# Mutating a minibinder against an MbnP-like protein

The target is the copper-binding protein MbnP-like domain-containing protein from a Saprospiraceae bacterium.

Target sequence: MFLFIQNQVVITAQRTINVDFKFIYHQRDLIMDSLYVRNNQESIQFETLKFYISNLRFNLNNENTFIEKNSFHLIDMEDRNSLHVSVSDSLNGDIRNLSFNLGIDSTTNVSGAMGGDLDPTKGMYWTWQNGYINFKLEGKSTLCKTRNNEFQFHIGGYMNPFTTLQKIELPINKVGSCTIVFDLEQLMDKIDLSILNHVMSPQLDAVEISKKIVTAFSIE

Starting binder sequence: MSRRDKEALLARARRDPKYRRIFEVVGDVPEDADVRDAVDDARDANPDYRKLDYDDAQLVWRLLQELR

Computed backbone of the complex, before any changes:
């Protein structure tokens, strides 16, 4: 003889998964337009930093995967609200890892001008069939032998051989929220600004920088 | 991008206050000039234009050239 415990647990709760972006440089909060001294001779400041995150996915400890629909987010240092991404999830469980694209997929690029975060007036769209800019970084450095010591990295391109979309996967052990850290030092240490300070189109240098950008992402 | 899409985008940009300074800078840039030089000159001459975006300027300039 055994007892049936009549527990119908209907798990219908909609939970919110919060993803926050934190930006650091030299182990401190990144402050745009602030002057930093690198080594004993270089002065550098950052004036623009924005990039696309797309195809946001959460793999859970129970082997389920949550995939965000219409997953396009412009992360923009000039828009503090953009640094916080909230998604609704009907599944329960601890998040094992988070994955996403840095950039916009080729199908979306071919579809033409879009709205919302993909609106061309957001400054992340080229007009010569090159599509979206996936990652934009601008600033000034005394190493740059340019008109105003400026550097400009507009990293985009969706057509072979110059594709700059990168997939990122970050292991996490927290329930319901995570903080993605972008450490700009990790990128800037891999770029010699005295030699390479302007990348403004799909090209080999854009592909190589896109791979270096991946190394700047971690989880807190 | 179709001509109709370009016309709609230009119309939206004309109505957007963030593009006011863009139109002021690129409206008279000649067809054979580099719009980035015009942006550099504007940034140097006027503190209000210090963060004028090069890609926004190029977008607007290209739309003006193609739709005139």

Every structure and effect on binding described here is a computed prediction, not a laboratory measurement.

## Design 1: R12D + D40V + K51N

Would R12D + D40V + K51N make the binder better?

Prediction: Probably not; it looks far worse than the starting design, which stays.

Originally, binder Arg12 forms a salt bridge with target Asp119, binder Lys51 pairs with target Asp33 and Glu78, and binder Asp40 rests against target Arg147. The mutant has no reliable placement, plausibly because all three charge matches disappear and position 12 would now repel its partner.

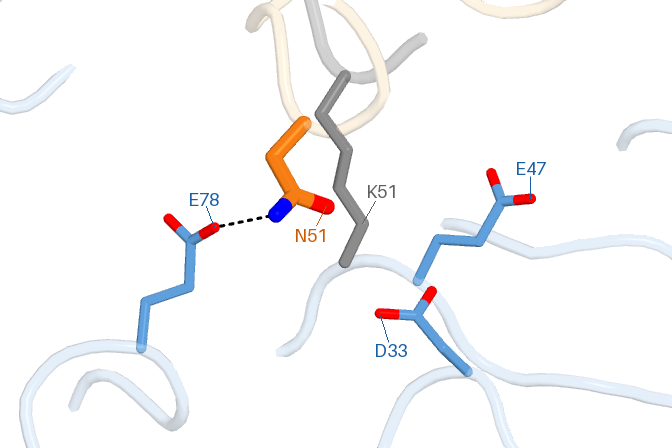
K51N near target Asp33, Glu47 and Glu78, with the old side chain gray, the new one orange and target residues blue. Each close-up shows one of several predicted models, with close polar atoms joined by dashes; some don't hold up in repeat predictions, and the text doesn't count them.

## Design 2: D5Y + R12K + D55V

Would D5Y + R12K + D55V be considered an affinity-maturing change?

Prediction: Yes, computed affinity rises sharply, making this the best design so far.

In the binder's first helix, Tyr5 gains a contact with target Ala113, while Lys12 preserves the bridge to target Asp119. In its fourth helix, Val55 gives up aspartate's bonds to target Lys136 and His154 and nestles against Gly123 and Ile133. Valine may suit this partly nonpolar spot and relieve repulsion from target Glu138, though its contribution is not isolated. Elsewhere, binder Arg43 gains a salt bridge to target Glu150.

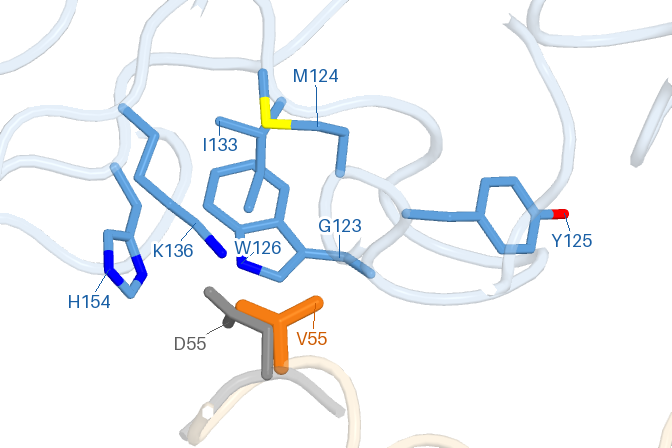
D55V among target residues including Gly123, Ile133, Lys136 and His154.

## Design 3: V55D + R62E + E66D

Would V55D + R62E + E66D strengthen how the binder grips the target?

Prediction: No, the modelled grip is much weaker than in design 2.

All three sit in the binder's fourth helix. Asp55 recovers its bonds to target Lys136 and His154, but binder positions 62 and 66 both let go of target Trp128, as do binder Met1 and Lys6. The restored polar bonds may not repay the cost of shielding a charge from water and uncovering that large ring.

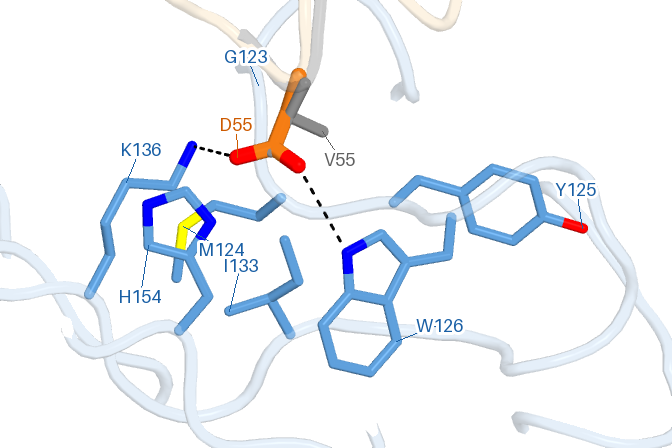
V55D with target residues including Trp126, Ile133, Lys136 and His154.

## Design 4: Y19Q + R43K + K51V + R62I

True or false: with Y19Q + R43K + K51V + R62I, the binder no longer binds as well as design 2?

Prediction: True, it is expected to bind less well.

Binder Gln19 keeps tyrosine's hydrogen bond to the backbone of target Thr121 but loses its packing. Binder Lys43 drops the bridge to target Glu150, and binder Val51 drops those to target Asp33 and Glu78. Binder Ile62 only grazes target Thr127 and leaves Trp128. Shorter side chains seem to thin the interface in several places.

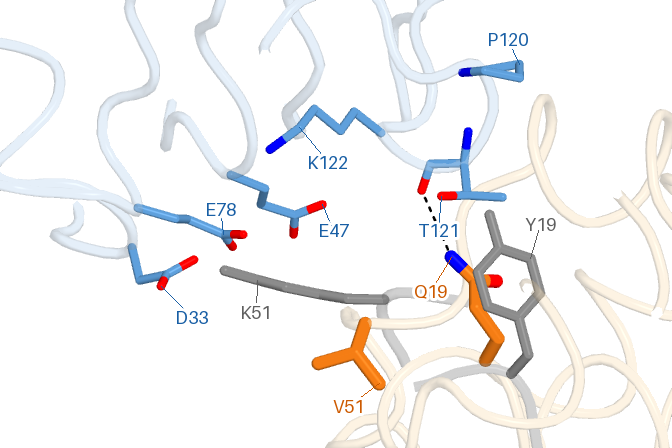
Y19Q and K51V with target residues including Thr121, Asp33 and Glu78.

## Design 5: Y5I + K12Y + R43H

Would Y5I + K12Y + R43H improve the binder?

Prediction: Probably not; it looks far worse than design 2.

No dependable complex emerges. The mutations replace the binder ring that touches target Ala113 and the positive charges that pair with target Asp119 and Glu150. Tyrosine is neutral and histidine mostly so, making lost attraction a likely contributor.

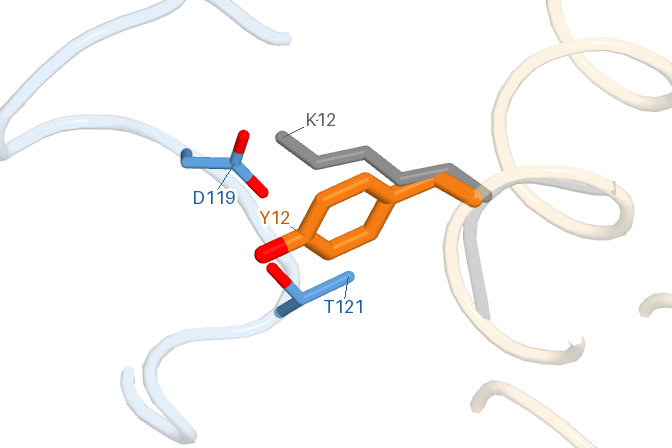
K12Y overlaid on the earlier design's pose, beside target Asp119 and Thr121.

## Design 6: K12Y + Y19Q + D56T

Would K12Y + Y19Q + D56T count as affinity maturation?

Prediction: No, predicted affinity falls far below that of design 2.

Binder Tyr12 merely brushes target Asp119, where lysine makes a salt bridge. Binder Gln19 retains its contacts with target Thr121, and binder Thr56 adds packing and a backbone hydrogen bond there. These gains apparently cannot offset the missing bridge and other losses, including binder Lys18's bond to the same threonine.

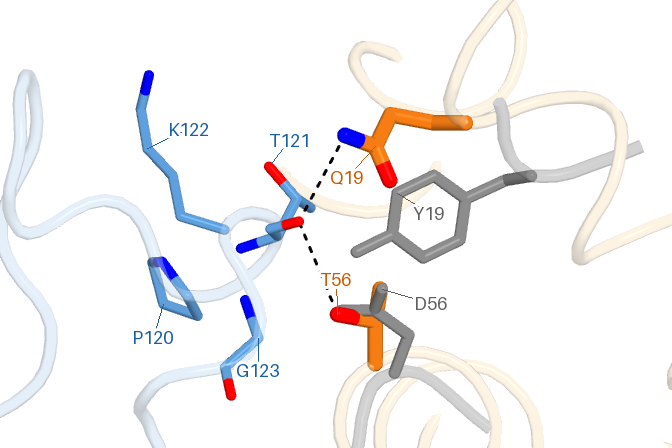
D56T and Y19Q alongside target Pro120, Thr121, Lys122 and Gly123.

## Design 7: K12R + Y19F + V55D

Would K12R + Y19F + V55D tighten the binder's grip?

Prediction: No, the computed grip is far weaker than in design 2.

The binder cannot be placed with confidence. Its Arg12 pairs with target Asp119 in the starting design, so that reversion is an unlikely culprit. Binder Phe19 lacks a hydroxyl to offer target Thr121, and binder Asp55 returns a charge to valine's spot against target Ile133. Either could contribute.

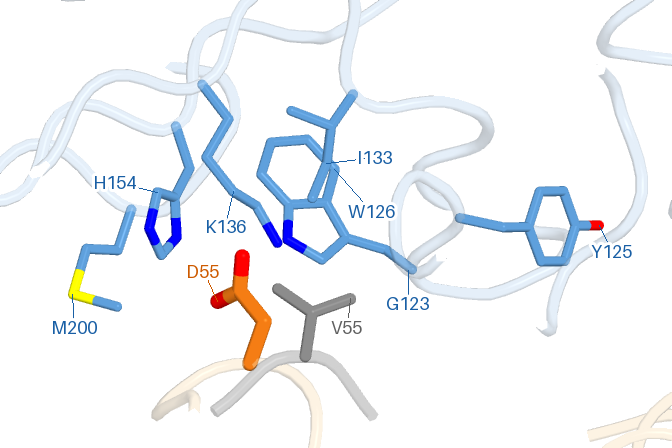
V55D near target residues including Gly123, Ile133, Lys136 and His154.

## Design 8: K6Q + R43W + R50N

True or false: K6Q + R43W + R50N leaves the binder holding the target less well than design 2?

Prediction: True, modelled binding is much poorer.

Before mutation, binder Lys6 lies against target Trp128 and binder Arg43 pairs with target Glu150, while binder Arg50, in a loop, has no steady partner. Afterward there is no convincing bound arrangement, perhaps because glutamine covers the ring less well and bulky tryptophan cannot form a salt bridge.

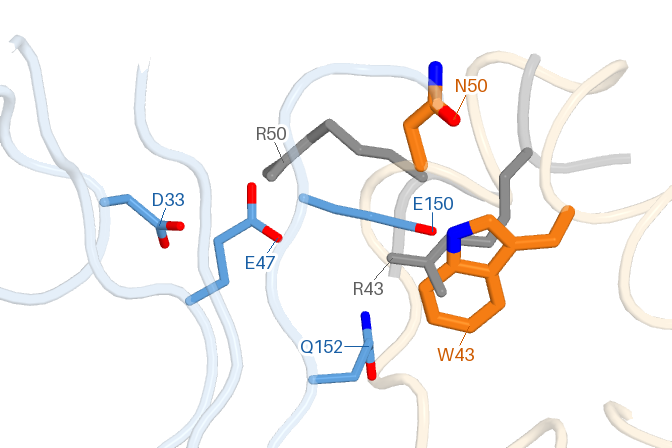
R50N and R43W overlaid on the earlier design's pose, with target Asp33, Glu47, Glu150 and Gln152.

## Design 9: A13I + R62Q + E66D

Would A13I + R62Q + E66D make a better binder?

Prediction: Probably, yes. It replaces design 2 as the best design so far.

In the binder's first helix, Ile13 reaches target Thr121, which the smaller alanine does not steadily touch. Binder Gln62 and Asp66 both maintain packing against target Trp128. The added nonpolar contact may help, although the three mutations share the credit. E66D also appears in design 3, so its company evidently matters.

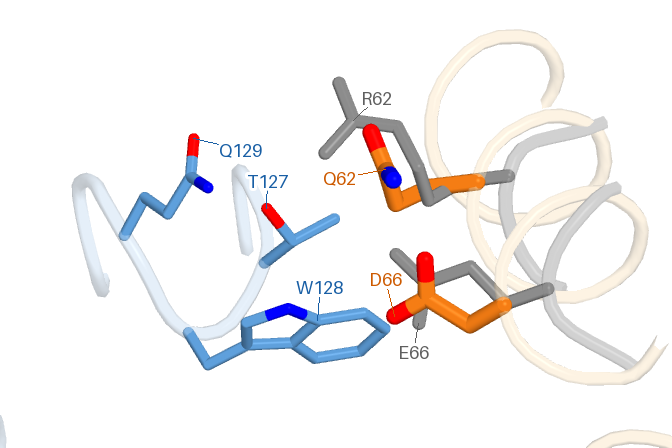
R62Q and E66D beside target Thr127, Trp128 and Gln129.

## Design 10: I13L + D40E + D53S + Y54E

Would I13L + D40E + D53S + Y54E mature the binder's affinity?

Prediction: No, it erodes predicted affinity relative to design 9.

Binder Leu13 only skims target Thr121, suggesting that isoleucine's shape fits better. Binder Glu40 and Ser53 lose salt bridges to target Arg147 and Lys136, respectively. Binder Glu54, lacking tyrosine's broad ring, hardly meets target Gln152 and Met200. Every mutated position gives something up.

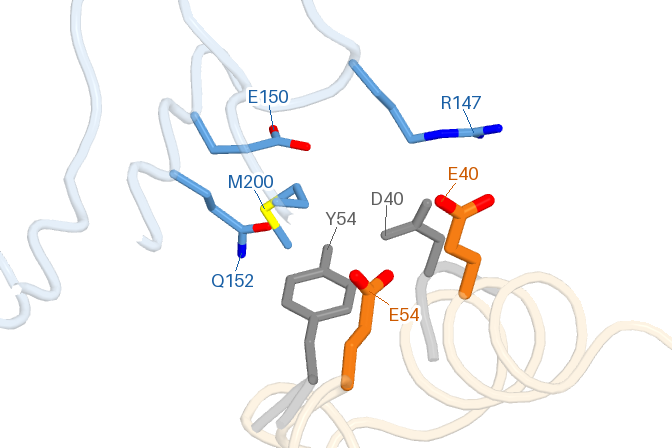
Y54E and D40E with target Arg147, Glu150, Gln152 and Met200.

## Design 11: L9E + Y54W + D56N

Would L9E + Y54W + D56N strengthen the binder's hold?

Prediction: No, the expected hold is much weaker than in design 9.

Binder Trp54 preserves packing against target Gln152 and Met200, and binder Asn56 gains hydrogen bonds to the backbone of target Thr121 and Gly123. Binder Glu9 is the likeliest problem: it trades leucine's nonpolar contact with target Pro120 for a negative charge beside target Asp119.

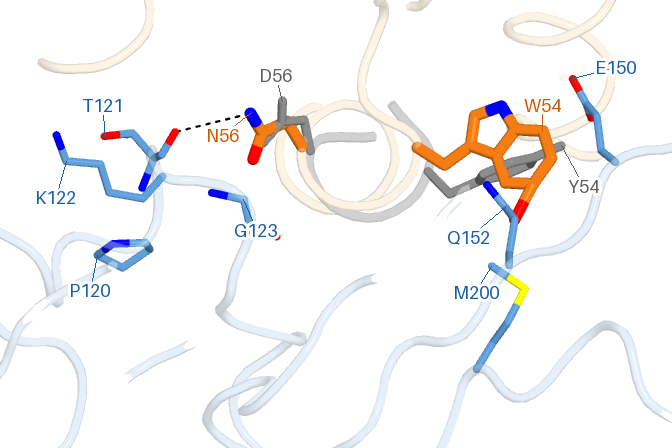
Y54W and D56N with target residues including Thr121, Gly123, Gln152 and Met200.

## Design 12: M1S + K12Q + Y54F + Q62H

True or false: with M1S + K12Q + Y54F + Q62H, binding falls short of design 9?

Prediction: True, it is predicted to bind less well.

Binder Ser1 loses methionine's contacts with target Ala113, Tyr125 and Trp128. Neutral binder Gln12 forfeits the bridge to target Asp119, and binder His62 touches target Thr127 but no longer Trp128. Binder Phe54 keeps tyrosine's packing partners, so the other losses are more plausible causes.

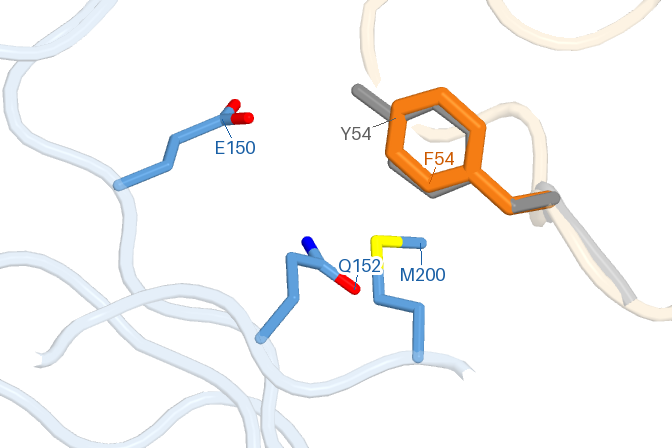
Y54F next to target Glu150, Gln152 and Met200.

## Design 13: I13N + D41E + D44S + D56N

Would I13N + D41E + D44S + D56N make the binder better?

Prediction: Probably not; it looks worse than design 9.

In the binder's third helix, Ser44 exchanges a salt bridge with target Arg147 for a hydrogen bond to target Asn148, while position 41 remains peripheral. Binder Asn13 still touches target Thr121, and binder Asn56 bonds to its backbone. The lost bridge and a more polar position 13 may outweigh these gains.

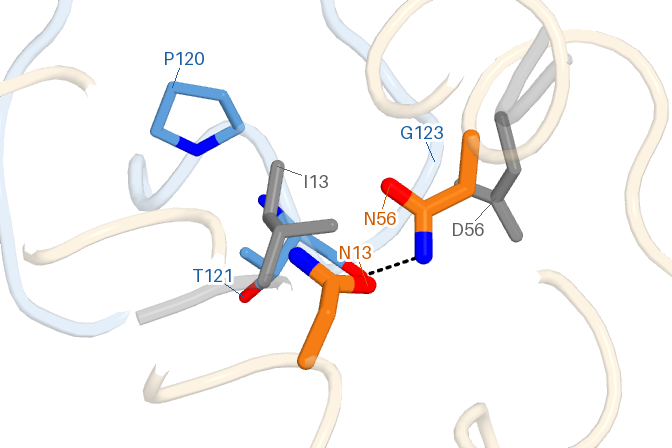
D56N and I13N near target Pro120, Thr121 and Gly123.

## Design 14: K12R + G27E + R36N + L52V

Would K12R + G27E + R36N + L52V be an affinity-maturing change?

Prediction: Yes, computed affinity improves on design 9, making this the best design so far.

Binder Arg12 keeps the bridge to target Asp119. Binder positions 27 and 52 have no steady target partners before or after, and binder Asn36 largely withdraws from target Met200. The contacts do not explain the gain. Replacing flexible Gly27 might stabilize the binder's second helix, but that is conjecture.

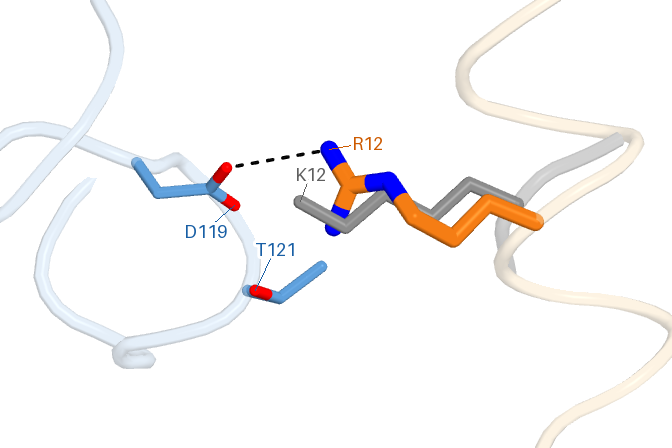
K12R beside target Asp119 and Thr121.

## Design 15: K6D + L9K + L59V

Would K6D + L9K + L59V give the binder a firmer grip?

Prediction: No, the modelled grip is far weaker than in design 14.

Binder Leu9 and Leu59 previously meet at target Pro120, while binder Lys6 lies along target Trp128. The mutant finds no reliable position. A new charge and a shorter side chain probably suit the nonpolar proline poorly, and aspartate lacks lysine's reach toward the tryptophan.

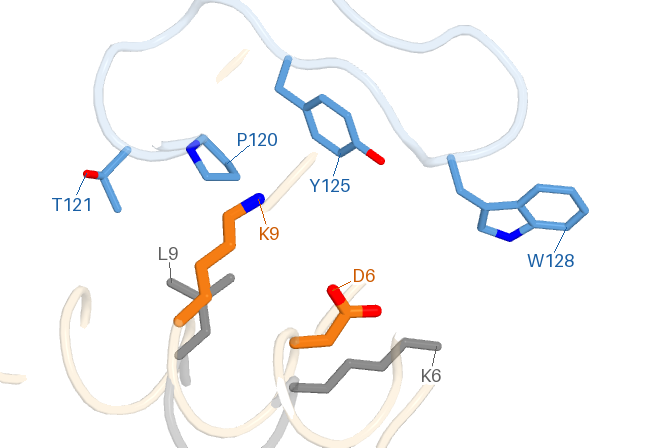
L9K and K6D with target Pro120, Thr121, Tyr125 and Trp128.

## Design 16: K18Y + Y54A + L59M

True or false: with K18Y + Y54A + L59M, the binder no longer binds as well as design 14?

Prediction: True, predicted binding drops steeply.

The bound arrangement becomes uncertain. The mutations alter binder Lys18, which bonds to the backbone of target Thr121, binder Tyr54, which covers target Gln152 and Met200, and binder Leu59, which touches target Pro120. Removing the aromatic ring is plausibly costly, but the effects cannot be separated.

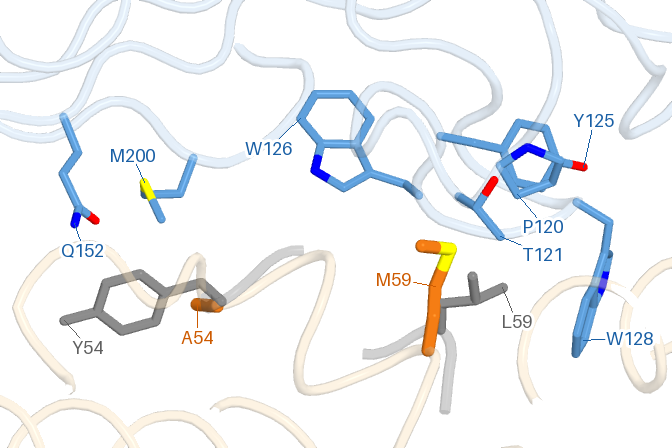
L59M and Y54A with target residues including Pro120, Trp128, Gln152 and Met200.

## The final design and what the target wants

Design 14 is the overall best and is predicted to bind far better than the start. It carries D5Y + A13I + G27E + R36N + L52V + D55V + R62Q + E66D, with position 12 back at arginine.

Final binder sequence: MSRRYKEALLARIRRDPKYRRIFEVVEDVPEDADVNDAVDDARDANPDYRKVDYVDAQLVWQLLQDLR

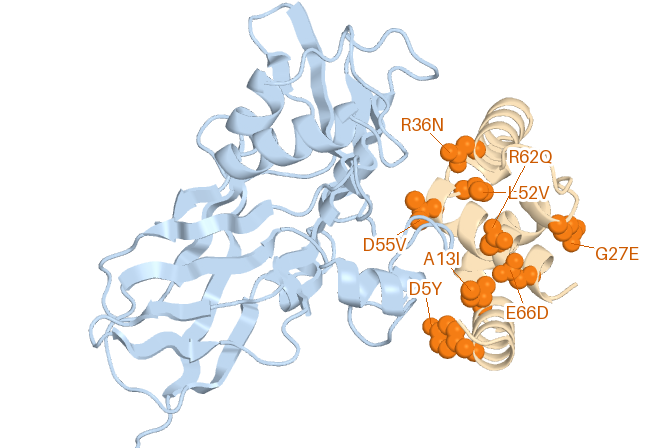
The final complex, with the target pale blue, the binder pale orange and side chains that differ from the start as orange spheres.

Because the mutations come in groups, these preferences are inferences. The predictions favor close packing along the target stretch from Pro120 to Ile133: leucines at binder positions 9 and 59 against target Pro120, isoleucine at 13 and tyrosine at 19 against target Thr121, and valine at 55 against target Gly123 and Ile133. They also favor surrounding target Trp128, here with binder Met1, Lys6, Gln62, Leu63 and Asp66, and keeping an aromatic ring at binder position 54 over target Gln152 and Met200.

Around that packing, they favor matched charges: arginine or lysine at binder position 12 for target Asp119, arginine at 43 for target Glu150, and aspartates at 40 and 44 for target Arg147. They disfavor a charge at binder position 9, aspartate at 55, a neutral or acidic residue at 12, and extra hydrogen bonds gained at the expense of existing packing or salt bridges.